Mutating a minibinder against a DUF6265 domain-containing protein

The target is a DUF6265 domain-containing protein from a Flavobacteriales bacterium.

Target sequence: MWHRWHLAFVISIACSSTDRSGRDPAADHRPTGTPVNVTDLFGQWVDHQDNGRTQVHEHWSRSADGTPSGLGFVLSGQDTIHIEHIALLTVRDTLHYAVSIGRHGGQATLFKLVHDRDSLVFTNPTHDMPQRIVYVPQGPEAWHVIVSGTQQGHRAEDHYHFERVRQEDQTP

Starting binder sequence: MSKEEKVKKAFKQLTKDAKNILNLEDEKARKLVEMMEKWAESGKEITLEQLEEVLEKLEDLEEEFGVAAAVLIELIEEIIEKKK

A model of the two together, with the target as the first chain:
């Protein structure tokens, strides 16, 4: 199984009781909210976890053919312990979040865009884990990413709080 | 819808997806898409041998096209499973 970055890595310390789920009145209606633009993903982003001992990175750019593409990787100290390649591709006339470990011989998993107001929501209900990936913009300098699903009857959620990397930290 | 109609419809859609996400300035990618278009438009049943040939050519493109080829490979493998 390739997606170790959201499955076995449980950071219990990250259970700070966040109240961002606030109480909002349920909105039942046709398309409300602010469209989320995928081009706002471009840049280098990091979530410093475990007092900086673990760093989760997402580097997003436009590939030569114009495709929004991401590189997700996890550092433990100076060691890279996980790498994923991501592309936003139009498949069957709908945008999909496509994830592959390694570019050759790897399997690609597709998550279909199902919602793009206030957040980007990608789902794959038949995938073992996760079934849902959510990108919530937090102003121009941050993203809250939520990776979730049910595995063997148990619900799990992983939260990533990405902040834009400073210039001196963006070395290739 | 019959199994064969489902396979044909899925193959036609895969052809559109391949055309959309591969860089057709690349000669190999263009030839592959042209072959798929010819078969999708033929009106004939898509054979397992044809599906496996498309898979093989997509695997040849995987090094150059990365995630885009990997996606198409997953999609055609789904079609192959339906055909079997």
């Amino acid at each position: 199984m390739w997606h170790r970055w959201h499955l076995a890595f449980v950071i219990s310390i990250a259970c700070s009781s966040t109240d961002r789920s606030g109480r909002d009145p349920a909105a039942d209606h046709r398309p409300t909210g602010t469209p989320v633009n995928v081009t706002d993903l471009f840049g280098q982003w990091v979530d410093h976890q475990d007092n900086g001992r673990t760093q989760v990175h997402e580097h997003w750019s436009r590939s030569a053919d114009g495709t929004p593409s991401g590189l997700g990787f996890v550092l433990s100290g100076q060691d890279t312990i996980h790498i994923e390649h991501i592309a936003l591709l139009t498949v069957r006339d709908t945008l999909h979040y496509a994830v592959s470990i390694g570019r050759h011989g790897g399997q690609a998993t597709l998550f279909k865009l199902v919602h793009d107001r206030d957040s980007l929501v990608f789902t794959n209900p038949t995938h073992d884990m996760p079934q849902r990936i959510v990108y919530v913009p937090q102003g121009p300098e941050a993203w809250h990413v939520i990776v979730s699903g049910t595995q063997q009857g148990h619900r799990a959620e992983d939260h990533y709080h990405f902040e834009r990397v400073r210039q001196e930290d963006q070395t290739p | 819808m019959s199994k064969e109609e489902k396979v044909k419809k899925a193959f036609k859609q895969l052809t559109k997806d391949a055309k959309n996400i591969l860089n057709l300035e690349d000669e190999k990618a263009r030839k592959l898409v042209e072959m798929m278009e010819k078969w999708a438009e033929s009106g004939k049943e898509i054979t397992l041998e044809q599906l496996e040939e498309v898979l093989e050519k997509l695997e040849d493109l995987e090094e150059e096209f990365g995630v885009a080829a990997a996606v198409l490979i997953e999609l055609i493998e789904e079609i192959i499973e339906k055909k079997k």

All structures and binding effects here are computed rather than measured, so they may be mistaken.

1. What happens when the starting binder, the first parent sequence, takes Gln13→His and Ile21→Arg in helix 1? Result: The variant comes out far behind in the prediction and is dropped. In the parent sequence, Gln13 rests against target Arg92 and Ile21 against target Leu89, but the variant cannot be placed reliably on the target. A charged arginine plausibly suits that leucine poorly, though either mutation could be responsible.

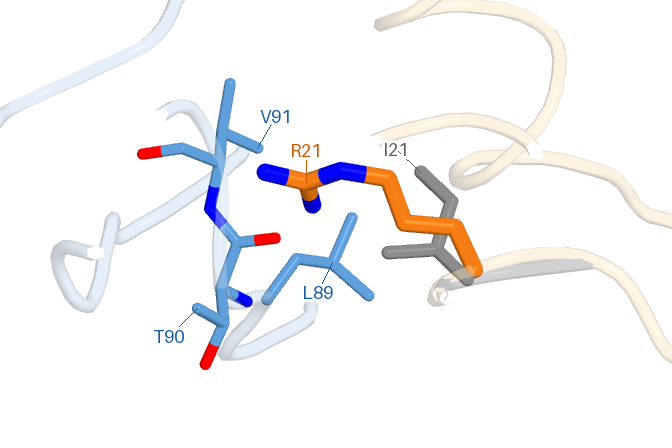
Ile21→Arg near target Leu89, Thr90 and Val91, with the variant overlaid on the earlier pose, the old side chain gray, the new one orange and target residues blue. Here and below, any dashes link polar atoms that lie close in one sampled model; some don't hold up in repeat predictions, and the text doesn't count them.

2. How does Ala68→Lys in binder helix 4 fare? Result: It is predicted to be beneficial, and the variant becomes the parent sequence. Alanine only grazes target Leu89. Lysine lies against target Leu89 and Thr67, hydrogen-bonds to that threonine and forms a salt bridge with target Asp65. It appears to suit this mixed surface because it offers both a hydrocarbon stem and a positive tip.

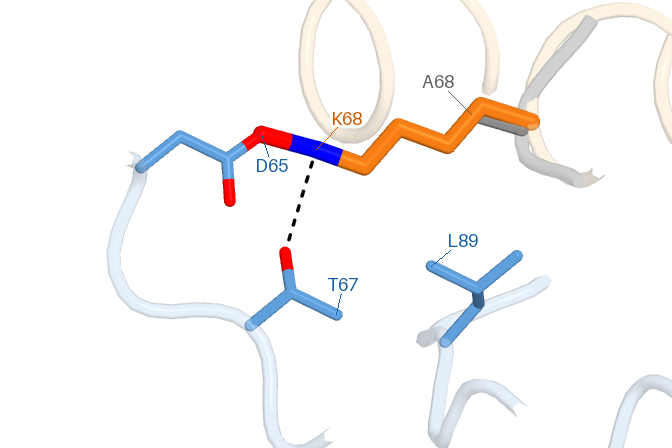
Ala68→Lys with target Asp65, Thr67 and Leu89.

3. What does Glu78→Val do, farther along binder helix 4? Result: The variant is expected to be a weaker binder, so glutamate stays. Glu78 forms a salt bridge with target Arg92, whereas the short, uncharged valine makes no lasting contact. Losing the charge pair is the likely cost.

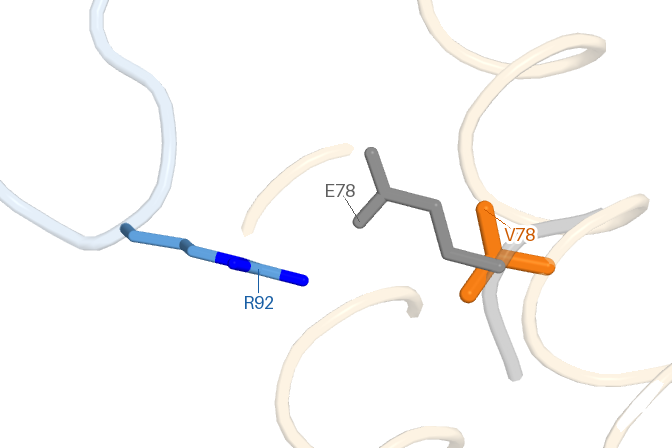
Glu78→Val with target Arg92.

4. What about Glu74→Ala in the same helix? Result: The mutation is predicted to be neutral and is not carried forward. Glutamate sits against target Gly106, while alanine just brushes target Ala108. The glutamate's contact with this target loop involves no salt bridge and seems to contribute little.

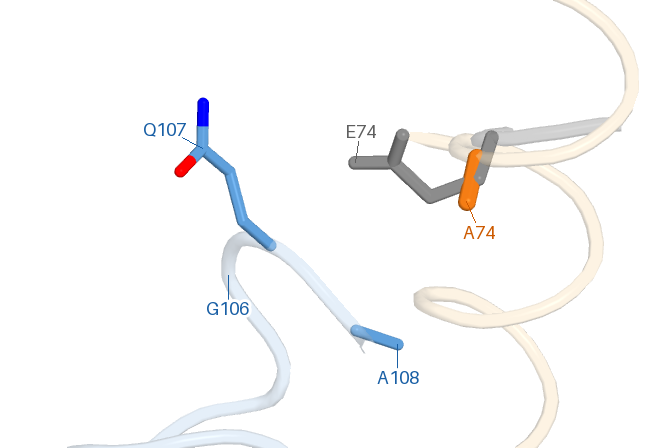
Glu74→Ala with target Gly106, Gln107 and Ala108.

5. How does the binder respond to an aromatic side chain, with Glu78→Tyr? Result: This variant comes out behind in the prediction and is set aside. Tyrosine gives up the salt bridge to target Arg92 and finds no stable contact in its place. Since a small and a large uncharged residue both fall short, negative charge is probably what matters here.

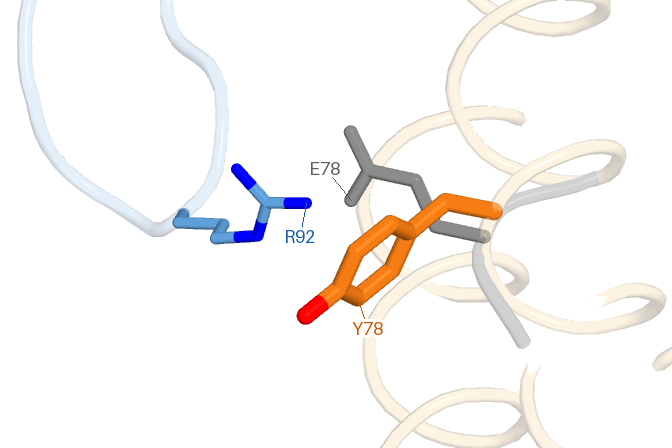
Glu78→Tyr with target Arg92.

6. What follows from Asp17→Pro in binder helix 1? Result: It is predicted to be strongly deleterious, and the parent sequence stands. Asp17 leans on target Val91 and hydrogen-bonds to the backbone of target Arg92; with proline, no dependable binding arrangement emerges. Proline lacks the carboxylate and also the backbone hydrogen that a helix needs, so it may disrupt both contact and helix.

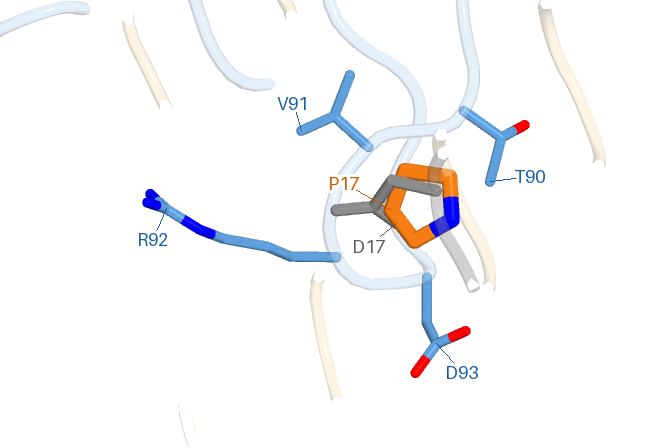
Asp17→Pro overlaid on the earlier pose, with target Thr90, Val91, Arg92 and Asp93.

7. What is the effect of Val67→Asp at the start of binder helix 4? Result: A much weaker binder is expected, and the mutation is discarded. Valine nestles against His85 and Ala98 on the target's strands, while the variant's position on the target is uncertain. Aspartate is similar in size, so the likely problem is burying a charge on a largely nonpolar patch.

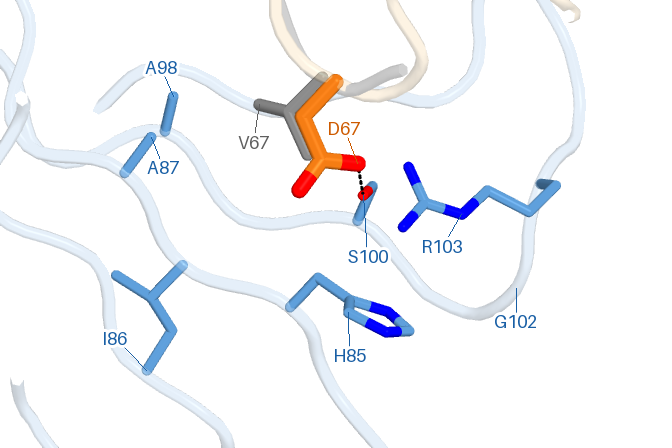
Val67→Asp with nearby target residues, including His85, Ala87, Ala98 and Ser100.

8. How do Lys8→Leu in binder helix 1 and Ile46→Pro in a binder loop fare together? Result: The pair is predicted to be helpful, and both enter the parent sequence. Neither position holds a contact with the target before or after, although binder Ile21 regains its contact with target Leu89. The effect may be indirect, through the binder's fold. The contacts leave the cause open, and neither mutation can be credited alone.

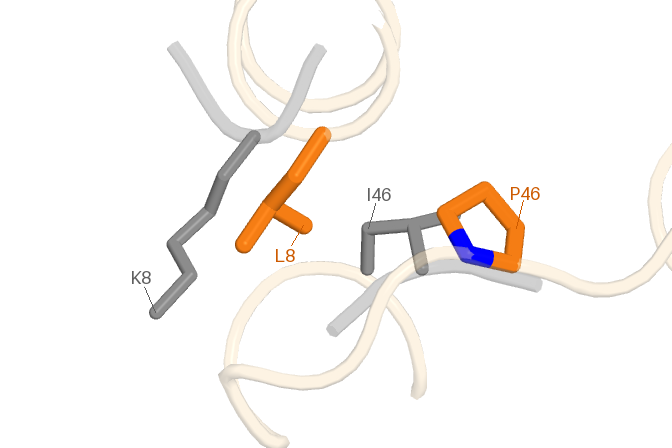
Lys8→Leu and Ile46→Pro, with no target residue near enough to draw.

9. What does Glu62→Asn in binder helix 3 bring? Result: The prediction puts this variant behind, so it is not kept. Glutamate lightly touches target Gly106, and asparagine has no persistent contact, while binder Ala70 settles against target Ala108. These small changes do not clearly explain the loss.

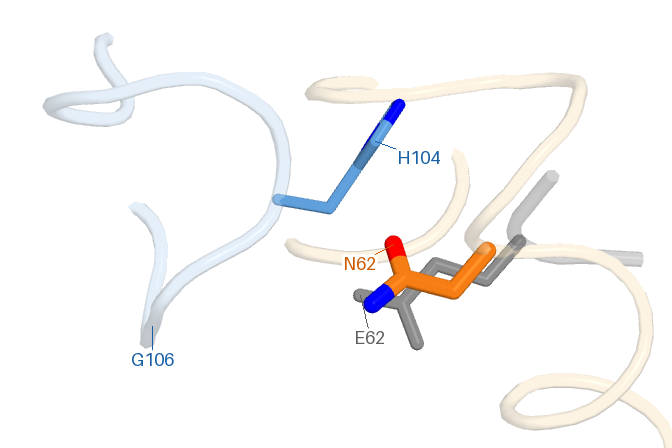
Glu62→Asn with target His104 and Gly106.

10. What happens with Val67→Ile in binder helix 4? Result: This variant is expected to be a stronger binder and becomes the parent sequence. In the preceding design's model, valine rests only on target Ala98; isoleucine spreads across target Ile86, Ala87, Ala98, Val99 and Ser100. The extra carbon probably fills the space over the strands more fully while keeping it nonpolar. The gain comes even though binder Ile21 loses its contact with target Leu89.

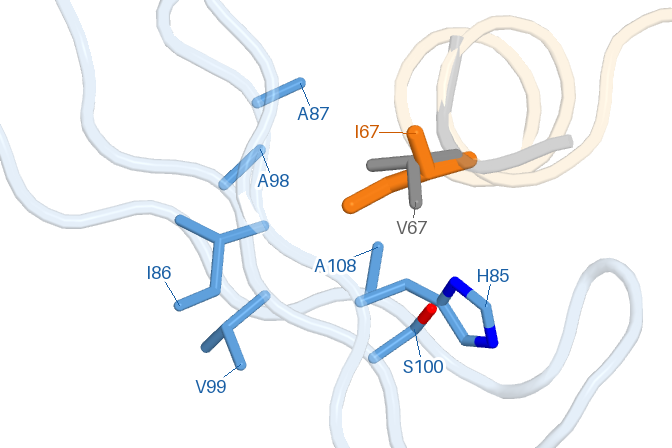
Val67→Ile with nearby target residues, including Ile86, Ala87, Ala98, Val99 and Ser100.

11. What if binder helix 4 takes both Ile67→Val and Glu74→Asn? Result: The combination is predicted to be harmful and is dropped. Valine reaches just target His85 and Ala98, and binder Leu75 parts from target Val91. Asn74 hydrogen-bonds to the backbone of target Ala108, a residue the glutamate rests against. Variant 10 suggests that giving up isoleucine accounts for the loss, but the asparagine's own effect is unknown.

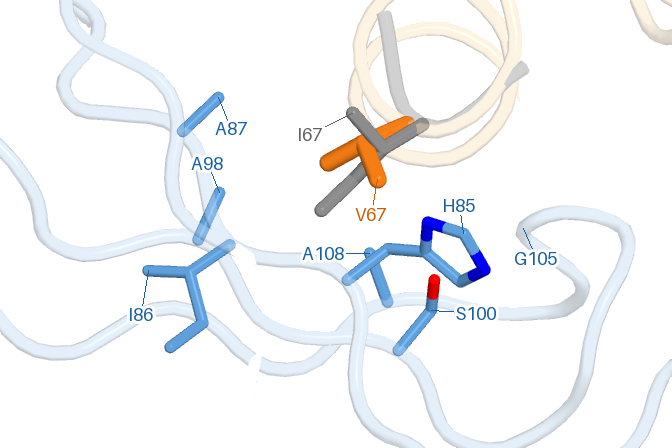
Ile67→Val with nearby target residues, including His85, Ile86, Ala87 and Ala98.

12. How does Gly66→Phe fare, in the binder loop before helix 4? Result: It comes out far behind in the prediction, so glycine remains. Glycine skims target Gly105, whereas phenylalanine presses against target His85, Ser100, Gly102 and Arg103. Binder Ile21 and Asn23 pick up target Leu89 and Asp65 respectively, while binder Leu75 loses target Val91. The broader contact does not explain the outcome. Perhaps the loop needs glycine's flexibility, or the ring crowds helix 4 out of its best fit.

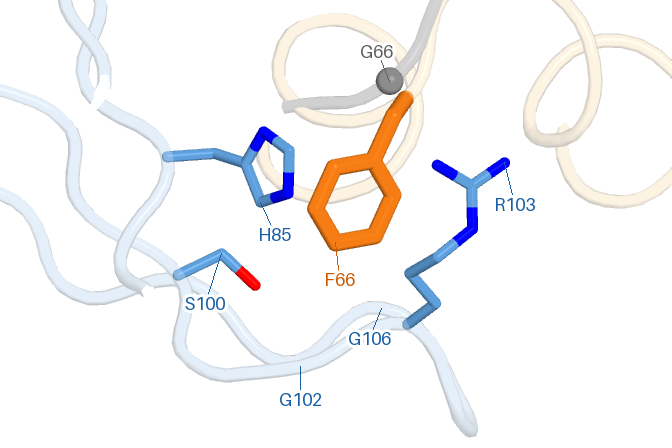
Gly66→Phe, with the old binder overlaid on the new pose, beside target His85, Ser100, Gly102, Arg103 and Gly106.

13. What comes of pairing Glu62→Asp in binder helix 3 with Ile67→Ala in helix 4? Result: Together they are predicted to be deleterious, and neither is kept. Asp62 loses the glutamate's contact with target Gly105, and Ala67 only grazes target Ala87, Leu89, Ala98 and Ala108. The binder shifts: its Lys16 loses a salt bridge to target Asp93, and its Lys68 a hydrogen bond to target Thr67. Its Asp17 trades the hydrogen bond to target Arg92's backbone for a salt bridge with that residue, and its Phe65 meets target His85. An undersized residue 67 may permit this slide, though the mutations are not tested separately.

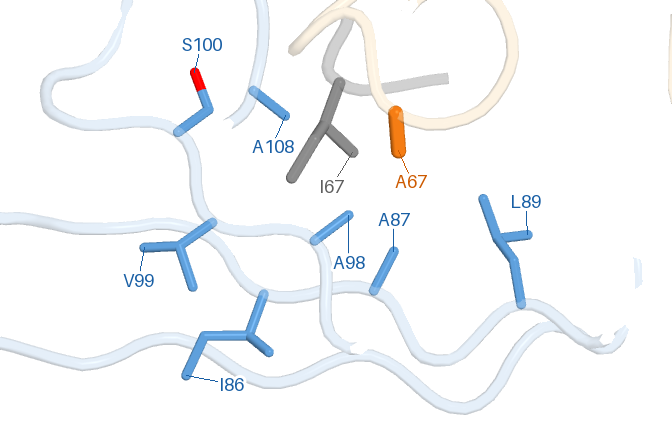
Ile67→Ala with nearby target residues, including Ala87, Leu89, Ala98 and Ala108.

14. What do Lys9→Ala in binder helix 1 and Lys28→Arg in helix 2 do? Result: They are predicted to be harmless but bring no gain, leaving the parent sequence unchanged. Neither position engages the target steadily with either side chain, which probably explains the tolerance. Binder Ile67 loses touch with target Ala87 at no evident cost.

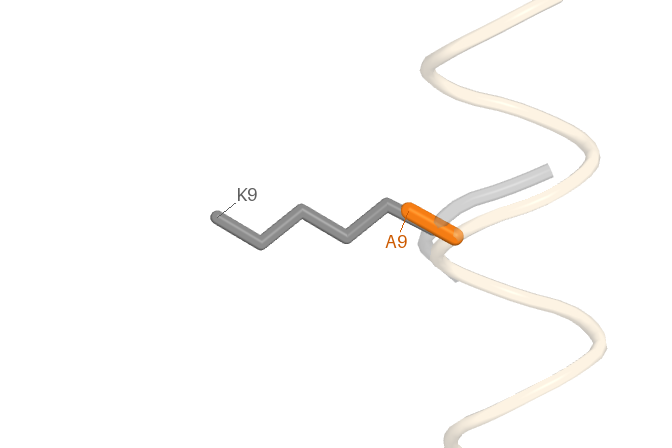
Lys9→Ala, with no target residue close enough to appear.

15. How does the binder fare with Glu62→Met in helix 3 and Val71→Gly in helix 4? Result: The variant is expected to be a far weaker binder and is discarded. Glu62 rests on target Gly105, while methionine only brushes target Gly106. Val71 lies against target Leu89 and Leu110, while glycine scarcely reaches target Ala108 and Leu110. Binder Lys68 also loses target Leu89, and binder Ala70 replaces Glu74 against target Ala108. Glycine plausibly leaves a hydrophobic gap and loosens the helix, but methionine may share the blame.

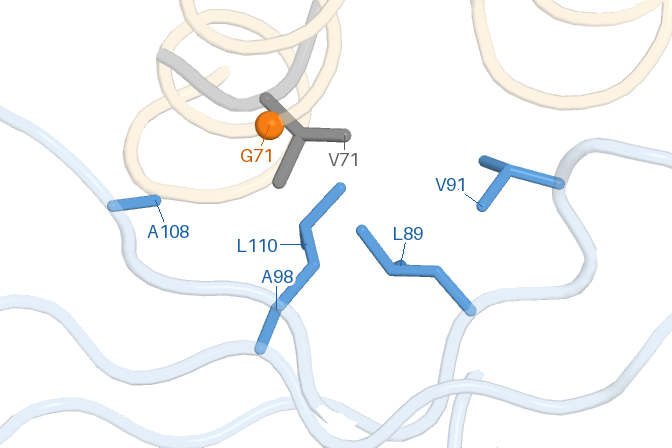
Val71→Gly with target Leu89, Val91, Ala98, Ala108 and Leu110.

The best design overall is variant 10, which carries Lys8→Leu, Ile46→Pro, Val67→Ile and Ala68→Lys. It comes out far ahead of the starting binder in the prediction, and its interface is modelled with confidence.

Final binder sequence: MSKEEKVLKAFKQLTKDAKNILNLEDEKARKLVEMMEKWAESGKEPTLEQLEEVLEKLEDLEEEFGIKAAVLIELIEEIIEKKK

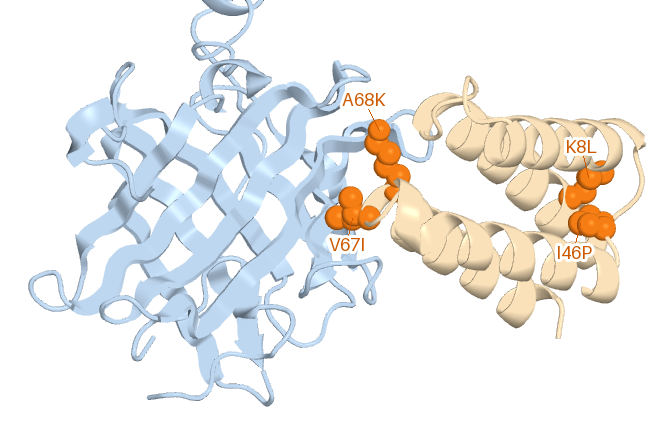
The whole final complex, with the target pale blue, the binder pale orange and side chains that differ from the start as orange spheres.

The predictions favor a binder that lays helix 4 across the target's strands, with nonpolar side chains at the center and charged partners around them. At binder position 67, isoleucine is the best residue tried, covering the patch around target Ala98. Binder Val71 and Leu75 extend the nonpolar face to target Leu89, Leu110 and Val91. Binder position 68 favors lysine, which reaches target Asp65 and Thr67, and position 78 favors glutamate opposite target Arg92. From helix 1, binder Gln13, Lys16 and Asp17 meet the target stretch from Val91 to Asp93. Binder Leu8 and Pro46 are favored as a pair, for unclear reasons.

The predictions argue against aspartate at binder position 67, an uncharged residue at 78, proline at 17 and a bulky ring at 66. Shrinking binder residue 67 or 71 further than valine, or changing Gln13 and Ile21 to histidine and arginine, also looks unfavorable, though that evidence comes from paired mutations. Binder Glu62 is best kept, since every variant replacing it falls behind, while positions 9, 28 and 74 appear to allow some freedom.